Mutating an antibody Fv against YedF

The target is the putative sulfur carrier protein YedF from Salmonella typhi.

Target sequence: MKNIVPDYRLDMVGEPCPYPAVATLEAMPQLKKGEILEVVSDCPQSINNIPLDARNHGYTVLDIQQDGPTIRYLIQK

Starting Fv, with its heavy chain (HC) and light chain (LC) each numbered sequentially: VH: EVQLVQSGAEVKKPGSSVKVSCKASGYEFTDYNMHWVRQAPGQGLEWIGEIKPRVGMTKYNQKFKDRATLTVDKSTSTAYMELSSLRSEDTAVYYCARSEASIYSTTFDVWGQGTLVTVSS VL: DIQMTQSPSSVSASVGDRVTITCKASQSVGNNLAWYQQKPGKSPKLLIYKADSSESGVPSRFSDSGSGTDFTLTISSLQPEDFATYFCQQDNGKNVTFGGGTKVEIK

Structure prediction before any mutation:
């Protein structure tokens, strides 16, 4: 949803796959329950990896928005 | 001995950017969070934001969200704060300060010496 | 955002006096409040955290009390080295805010 305010931002633009997904999984345990991480990535495989990894670890994917090569994810702990 | 050593004073023109460094030593850099706090002359303290150095995720005071960028270089144990679109009101001493990685409360047990940034035409 | 109202803004006192500084939060912060001392030209120094825990090396004349919204820092017997500005700080998990500061001047 466009007016969700994330608690933290992880900027992975310029990082090759799979590092945005790896970094996302390392980041999520550092959040409090209910907190929201904004992840920004421009590696194409992150559209598959980040949402899958999040769901497999019990996190909620609130939003995915693509703007050209850049993909924004909102993931809730 | 735990230390945070900041880069030297800067004089900037309005509309430009500044990048302040904060080199950490004496502890495991990724075990603590890094914060940036500023103090205008004769004024109180204003929190800018936080970076968690393990993966580089950031949180900002909404006032600074559009102009501040916090980064780290883990290989040199150095944190950076960049502030863009400078204006005279940004004249202040900028501090880095660390906190334990606790997710329940934030206190700043070690502070850098401060970096004076002066914005004038 | 939680606003921190600190009073007084300044106080002039003599060596040996008891000095009391108050800090009010606009919403409850539990005991998540810290106090800092800042001497002229220096960075802040942590005195007390979690509203009752003293940082190492802090003289016993510094104490605090309170919880929720109302907090007090007390200097039981003011010393010449205690002239400084004192700040409270809260952390509500969303952001960090500081009180406006209290300048303690020694007559």
């Amino acid at each position: 949803m466009k007016n969700i305010v994330p608690d933290y931002r992880l900027d992975m633009v310029g990082e090759p796959c799979p590092y945005p997904a790896v970094a996302t999984l390392e980041a999520m345990p550092q959040l409090k329950k209910g907190e929201i991480l904004e992840v920004v990535s421009d590696c194409p495989q992150s559209i598959n990896n980040i949402p899958l990894d999040a769901r497999n670890h019990g996190y909620t994917v609130l939003d995915i928005q693509q703007d050209g090569p850049t993909i924004r994810y909102l993931i809730q702990k | 001995e735990v230390q945070l050593v900041q880069s030297g004073a800067e004089v900037k023109k309005p509309g430009s950017s500044v990048k302040v460094s904060c080199k950490a030593s004496g502890y495991e850099f990724t075990d603590y969070n890094m914060h940036w706090v500023r103090q205008a002359p004769g004024q109180g303290l204003e929190w800018i934001g936080e970076i968690k150095p393990r993966v580089g995720m950031t949180k900002y005071n909404q006032k600074f969200k559009d102009r501040a960028t916090l980064t780290v270089d883990k290989s040199t144990s150095t944190a950076y704060m960049e502030l863009s679109s400078l204006r005279s009101e940004d004249t202040a001493v900028y501090y880095c300060a660390r906190s334990e990685a606790s997710i329940y409360s934030t206190t700043f047990d070690v502070w850098g010496q401060g970096t004076l940034v002066t914005v004038s035409s | 955002d939680i606003q921190m109202t600190q009073s007084p803004s300044s106080v002039s006192a003599s060596v040996g006096d008891r000095v009391t500084i108050t800090c009010k939060a606009s919403q409850s912060v539990g005991n998540n409040l810290a106090w800092y001392q800042q001497k002229p030209g220096k960075s802040p120094k942590l005195l007390i955290y979690k509203a009752d825990s003293s940082e190492s090396g802090v003289p016993s004349r510094f104490s605090d009390s309170g919880s929720g919204t109302d907090f007090t820092l007390t200097i039981s017997s003011l010393q010449p080295e205690d002239f400084a500005t004192y700040f409270c700080q809260q952390d509500n998990g969303k952001n960090v805010t500081f009180g406006g500061g209290t300048k303690v001047e020694i007559k």

Every structure and every change in binding described here is a computer prediction, not a measurement.

What happens if the starting design takes HC E50W/Y104T? The candidate ranks far lower. HC E50, in CDR-H2, lies against target Y8 and hydrogen-bonds to it, while HC Y104, in CDR-H3, only grazes target K32. The mutant cannot be placed reliably on the target. A bulky tryptophan may crowd Y8, but the mutations are not tested separately. The starting design remains the incumbent, the best design so far.

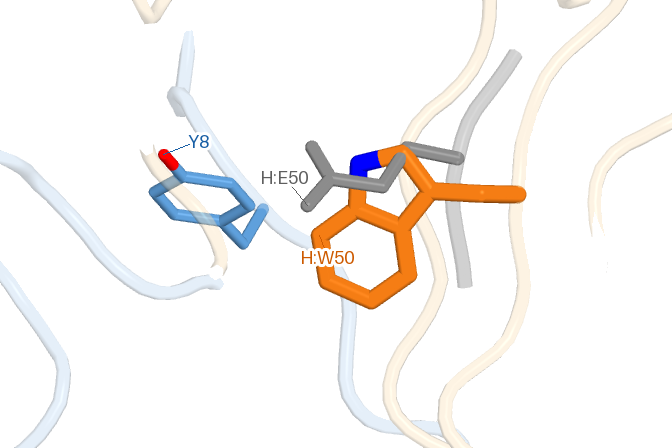
HC E50W beside target Y8, with the old side chain in gray, the new one in orange and the target residue in blue. Only one of the repeated predictions is pictured each time, with dashes for its possible hydrogen bonds; some don't hold up in repeat predictions, and the text doesn't count them.

How does HC K59M, which removes a charge from CDR-H2, fare? It is predicted to weaken binding and is dropped. Methionine rests against target D7 and Y8 just as lysine does, but the salt bridge from LC K94 to target D7 disappears. Similar packing is apparently not enough, and a positive charge may suit this acidic neighborhood better.

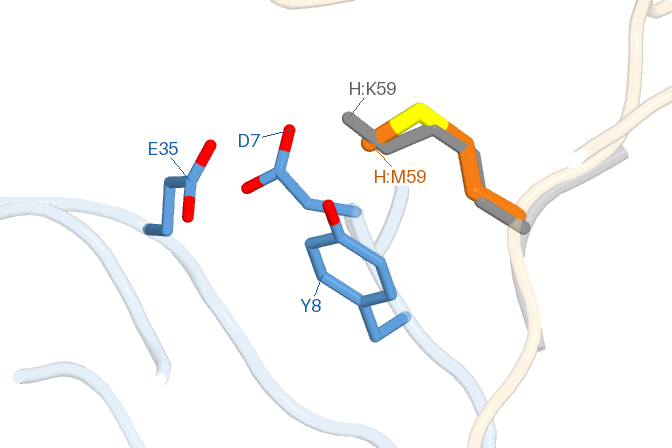
HC K59M with target D7, Y8 and E35.

What about HC G56V/I103D? The ranking hardly moves, so the incumbent stays. At HC 56 in CDR-H2, valine skims target R9 and L10 much as glycine does. In CDR-H3, aspartate gives up the isoleucine's packing and backbone hydrogen bond with target K32. Meanwhile HC R54 gains a salt bridge to target E26 and contact with Q30, and HC V55 reaches target A23, so gains and losses may cancel.

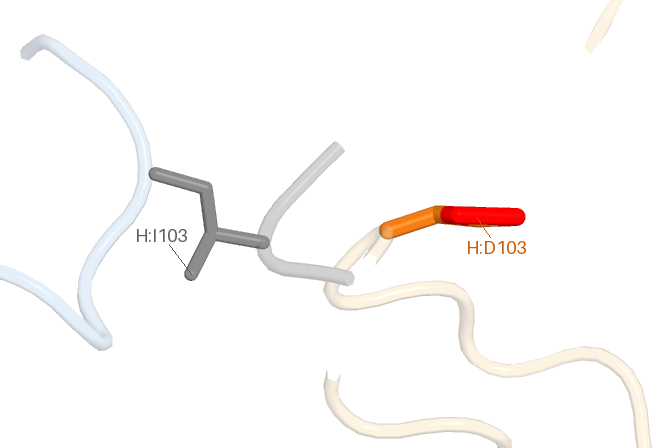
HC I103D, with the old binder laid onto the new pose and no target residue near enough to draw.

Where does HC A101Q/Y104E with LC N95T land? It comes out slightly ahead in the prediction and becomes the incumbent. Of the old residues, which sit in CDR-H3 and CDR-L3, only HC Y104 even brushes the target, at K32. None of the new ones makes a lasting contact, so the contacts do not explain the gain.

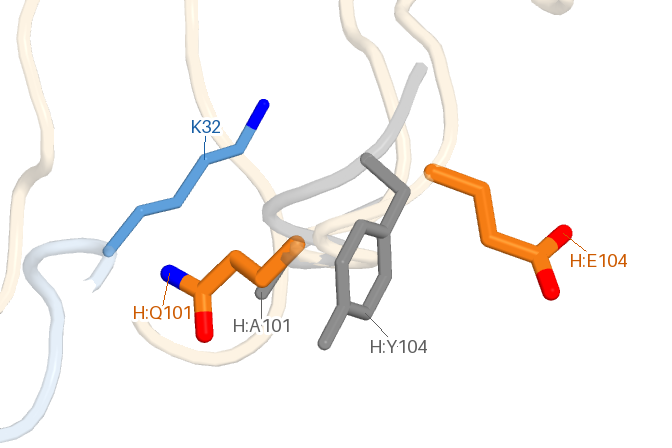
HC Y104E and A101Q with target K32.

What follows from HC M57S/T58V with LC K94H? This candidate is less likely to bind, by the model, and is set aside. HC M57, in CDR-H2, spans target Y8 and L10 on a strand, A27 and Q30 on a helix, and L31 just beyond. The small, polar serine reaches only Y8. Valine at HC 58 preserves the backbone hydrogen bond to target R9, while histidine at LC 94, in CDR-L3, turns the salt bridge with target D7 into a hydrogen bond. Lost hydrophobic packing and lost charge could both matter, and a new salt bridge from HC K59 to target E35 does not rescue the design.

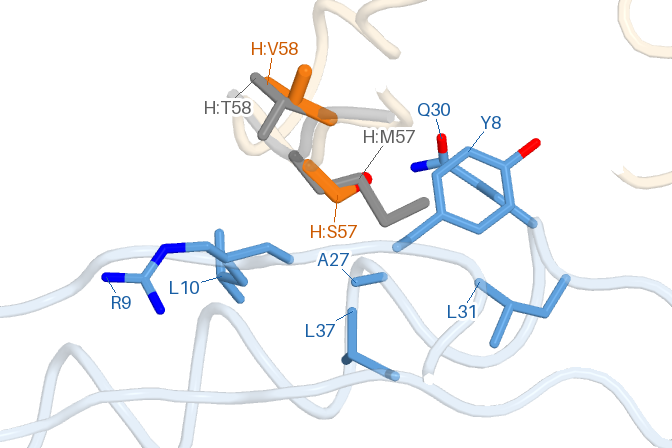
HC M57S/T58V with target Y8, R9, L10, A27, Q30, L31 and L37.

How does HC M57I/K59R compare? It ranks slightly higher and is carried forward. The branched isoleucine leaves the target helix and settles against the strand residues Y8, R9, L10 and L37. Arginine gives up contact with target D7 but adds a hydrogen bond to Y8. A stiffer hydrophobic side chain may fit the strands well, though either mutation could supply the gain.

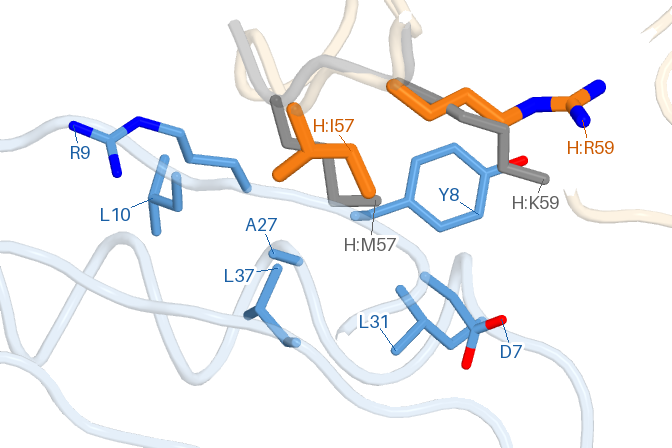
HC M57I/K59R with target D7, Y8, R9, L10, A27, L31 and L37.

And if those positions change again, to HC I57A/R59K? The prediction puts the candidate behind, and the incumbent holds. Alanine is too short to do more than graze target Y8, R9 and L10, and it misses L37. Lysine loses the hydrogen bond to target Y8, although it lies against D7 and Y8 and pairs with E35. The lost bulk at HC 57 is a plausible cause, echoing the serine candidate.

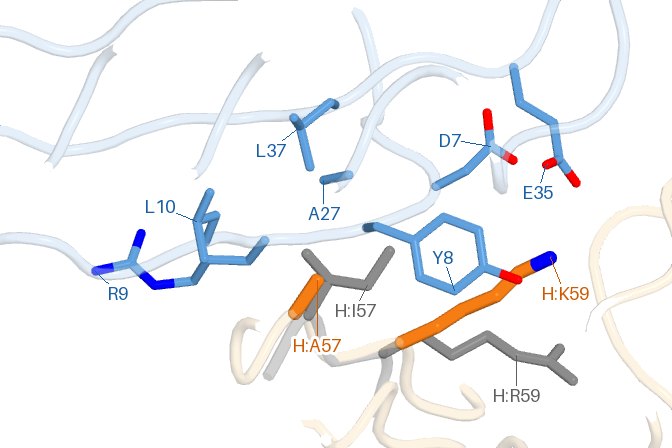
HC I57A/R59K with target D7, Y8, R9, L10, A27, E35 and L37.

What does the model make of HC P53V/I57M with LC K94R? It predicts weaker binding, so none of these is kept. HC 53 has no stable contact before or after, methionine touches a broader patch than isoleucine, and LC R94 retains the salt bridge to target D7. However, HC E50 and HC R59 both lose their hydrogen bonds to target Y8. Replacing the proline may alter the shape of CDR-H2. Whatever the cause, a broader footprint does not guarantee a higher rank.

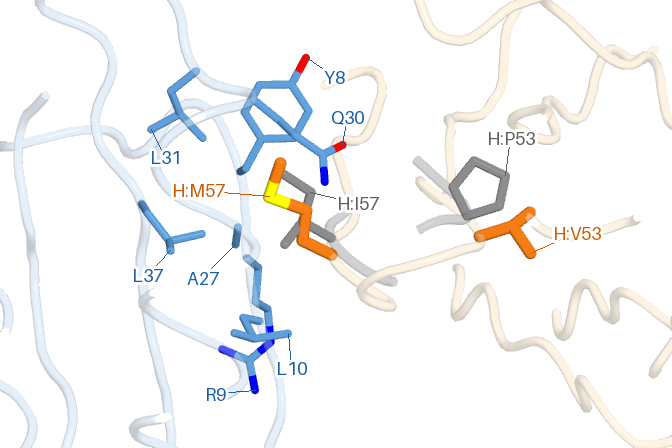
HC P53V/I57M with target Y8, R9, L10, A27, Q30, L31 and L37.

What comes of HC K52Y/R54Q/T58D, all in CDR-H2? The candidate falls far behind in the prediction and is discarded. In the incumbent, HC K52 leans on target Y8 and Q30, HC R54 brushes Q30, and HC T58 bonds backbone to backbone with target R9. The mutant yields no trustworthy complex, so there are no new contacts to compare. Removing two positive charges while adding a negative one and an aromatic ring may be more than this loop can accommodate.

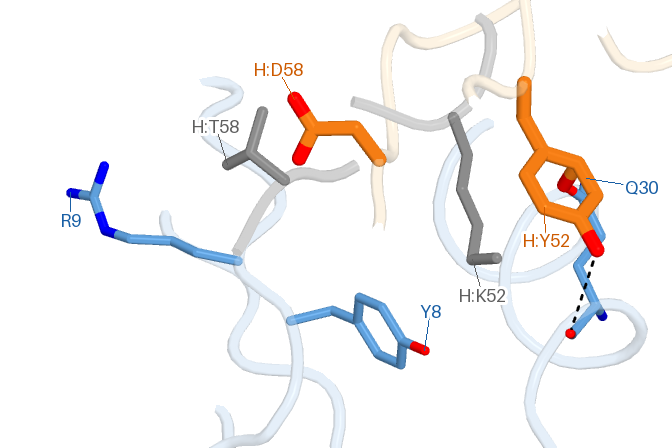
HC K52Y/T58D with target Y8, R9 and Q30.

What does HC I103G do on its own? It is predicted to be slightly helpful and joins the incumbent. The hydrogen bond from this position to target K32 uses the binder's backbone, so glycine keeps it. The isoleucine side chain appears dispensable, and glycine may let CDR-H3 sit more comfortably, though the contacts show no reason for the gain.

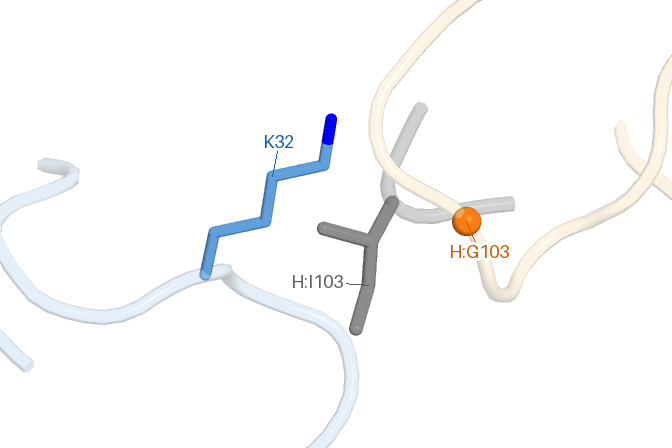
HC I103G with target K32.

Which way does HC G56E/R59K go? It is predicted to strengthen binding, making it the new incumbent. Glutamate only skims target R9 and L10, while lysine trades the arginine's hydrogen bond to target Y8 for contact with D7 and still lies against Y8. A negative charge near target R9 may offer some attraction, but no salt bridge appears, and neither mutation can be credited alone.

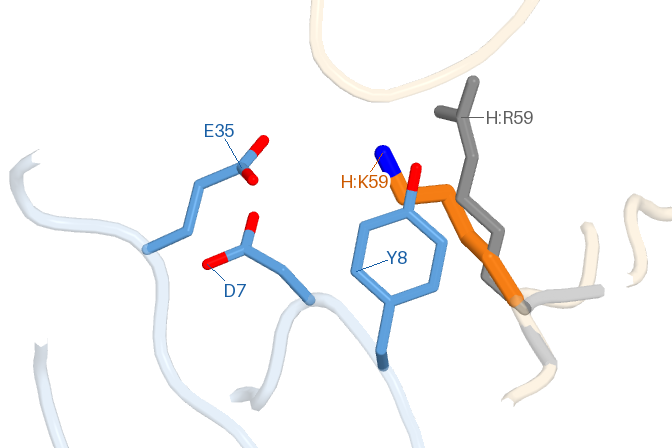
HC R59K with target D7, Y8 and E35.

What about HC E56R with LC K94H? This pair ranks lower and is not adopted. Arginine touches target R9 and L10 as lightly as glutamate does, but puts a like charge beside R9. Histidine again replaces the salt bridge to target D7 with a hydrogen bond. Either change could worsen the charge match, despite a new backbone hydrogen bond from HC E104 to target K32.

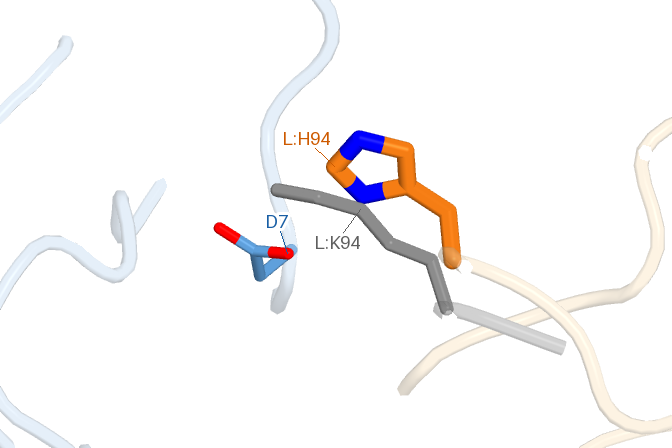
LC K94H with target D7.

How does HC I57A fare alongside LC S54L/K94P? By the model, the candidate is far less likely to bind, and the incumbent stands. Of the isoleucine's partners on the target strands, alanine retains only L10. Proline cannot form the salt bridge and scarcely reaches target D7, while LC 54, in CDR-L2, makes no regular contact in either form. Losing hydrophobic packing and a charge pair together probably explains the drop, even though HC R54 gains a salt bridge to target E26.

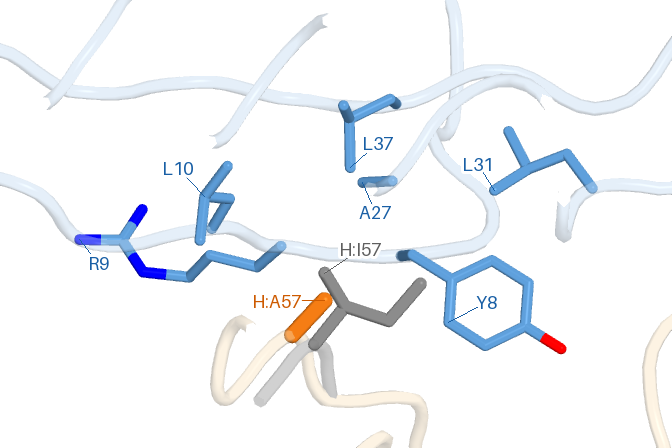
HC I57A with target Y8, R9, L10, A27, L31 and L37.

What if two leucines go in, as HC E50L/I57L? The candidate ranks far lower and is left behind. HC L50 cannot make the glutamate's hydrogen bond and has only a glancing contact with target Y8. HC L57 keeps target Y8 and L10 but exchanges R9 and L37 for A27. Both the missing polar group and the different branching may contribute.

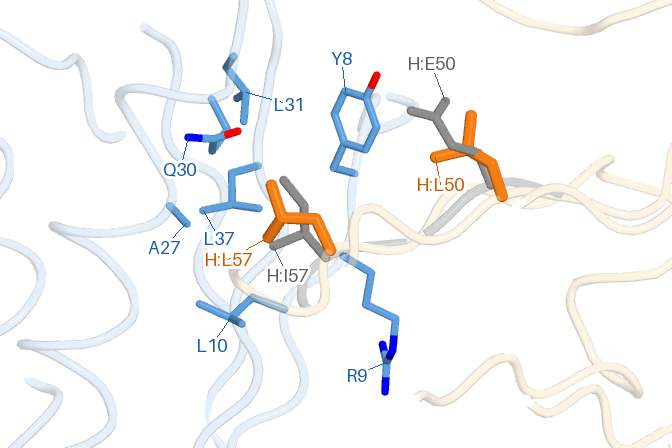
HC E50L/I57L with target Y8, R9, L10, A27, Q30, L31 and L37.

What is the effect of shortening a side chain with HC R54S? It is predicted to be harmless but no improvement, so the incumbent keeps arginine. Both residues merely brush target Q30, which suggests a peripheral position. New contacts elsewhere, including hydrogen bonds from HC T58 to the backbone of target R9 and from HC Q101 to target Q30, bring no clear benefit.

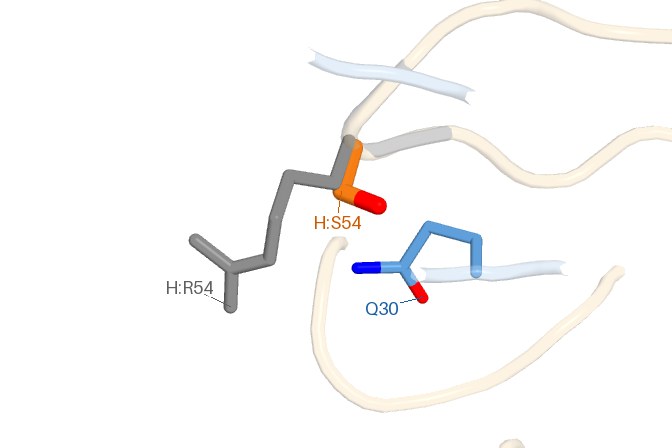
HC R54S with target Q30.

And enlarging its neighbor, with HC V55W? That is predicted to be harmful, and valine stays. Tryptophan keeps the valine's contacts with A27 and Q30 on the target helix and adds packing and a hydrogen bond to the backbone at E26. HC K59 also pairs with target E35, but HC I57 loses L37. The large ring may push the loop away from its seat on the strands.

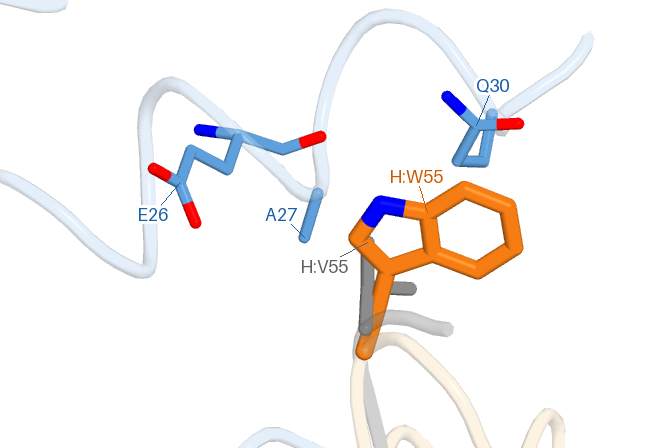
HC V55W with target E26, A27 and Q30.

Where does HC E50V fall? It probably ranks lower, though the result is uncertain, and it is not kept. Like leucine, valine loses the hydrogen bond to target Y8 and most of the contact, while HC T58 gains a hydrogen bond to the backbone of target R9. This single mutation gives tentative support to the idea that the glutamate's bond to Y8 matters.

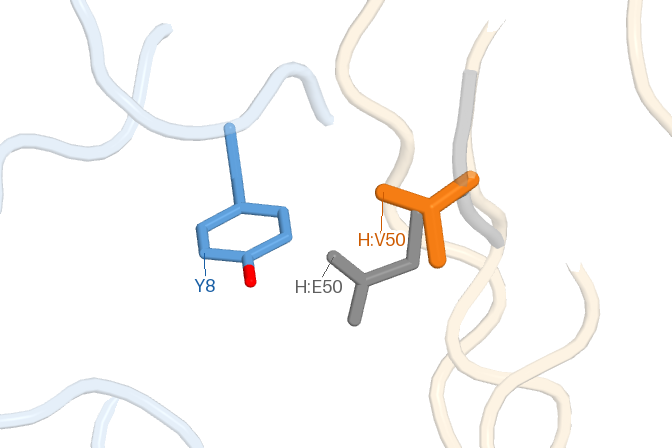
HC E50V with target Y8.

The best design overall carries HC G56E/M57I/A101Q/I103G/Y104E and LC N95T, with HC 59 back at its original lysine. It ranks far higher than the start, and its interface is predicted with confidence.

Final sequence: VH: EVQLVQSGAEVKKPGSSVKVSCKASGYEFTDYNMHWVRQAPGQGLEWIGEIKPRVEITKYNQKFKDRATLTVDKSTSTAYMELSSLRSEDTAVYYCARSEQSGESTTFDVWGQGTLVTVSS VL: DIQMTQSPSSVSASVGDRVTITCKASQSVGNNLAWYQQKPGKSPKLLIYKADSSESGVPSRFSDSGSGTDFTLTISSLQPEDFATYFCQQDNGKTVTFGGGTKVEIK

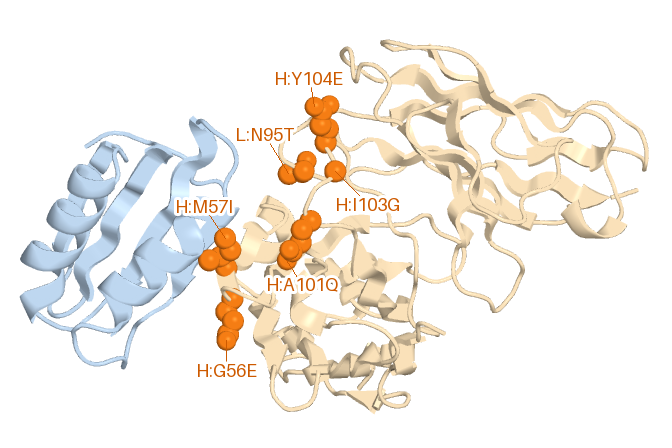
The whole final complex, with the target in pale blue, the binder in pale orange and the side chains that differ from the start as orange spheres.

So what does YedF want from a binder? The predictions favor a CDR-H2 seated along target D7 to L10. Target Y8 is central, hydrogen-bonded by glutamate at HC 50 and flanked by lysines at HC 52 and 59. Isoleucine at HC 57 supplies hydrophobic bulk against target Y8, R9, L10 and L37, the backbone of HC T58 pairs with target R9, and a compact valine at HC 55 meets the target helix. Near target D7, positive side chains are favored at HC 59 and at LC 94, where lysine forms a salt bridge. At the edges, glycine is slightly preferred to isoleucine at HC 103, and glutamate may help at HC 56, although it is never tested alone.

The predictions argue against a hydrophobic residue at HC 50, tryptophan at HC 55, a small side chain at HC 57, loss of charge at HC 59 or LC 94, and sweeping changes to CDR-H2. Several of these warnings rest on combined mutations. Extra contacts around the rim do not appear to make up for a disturbed fit along the target's strands.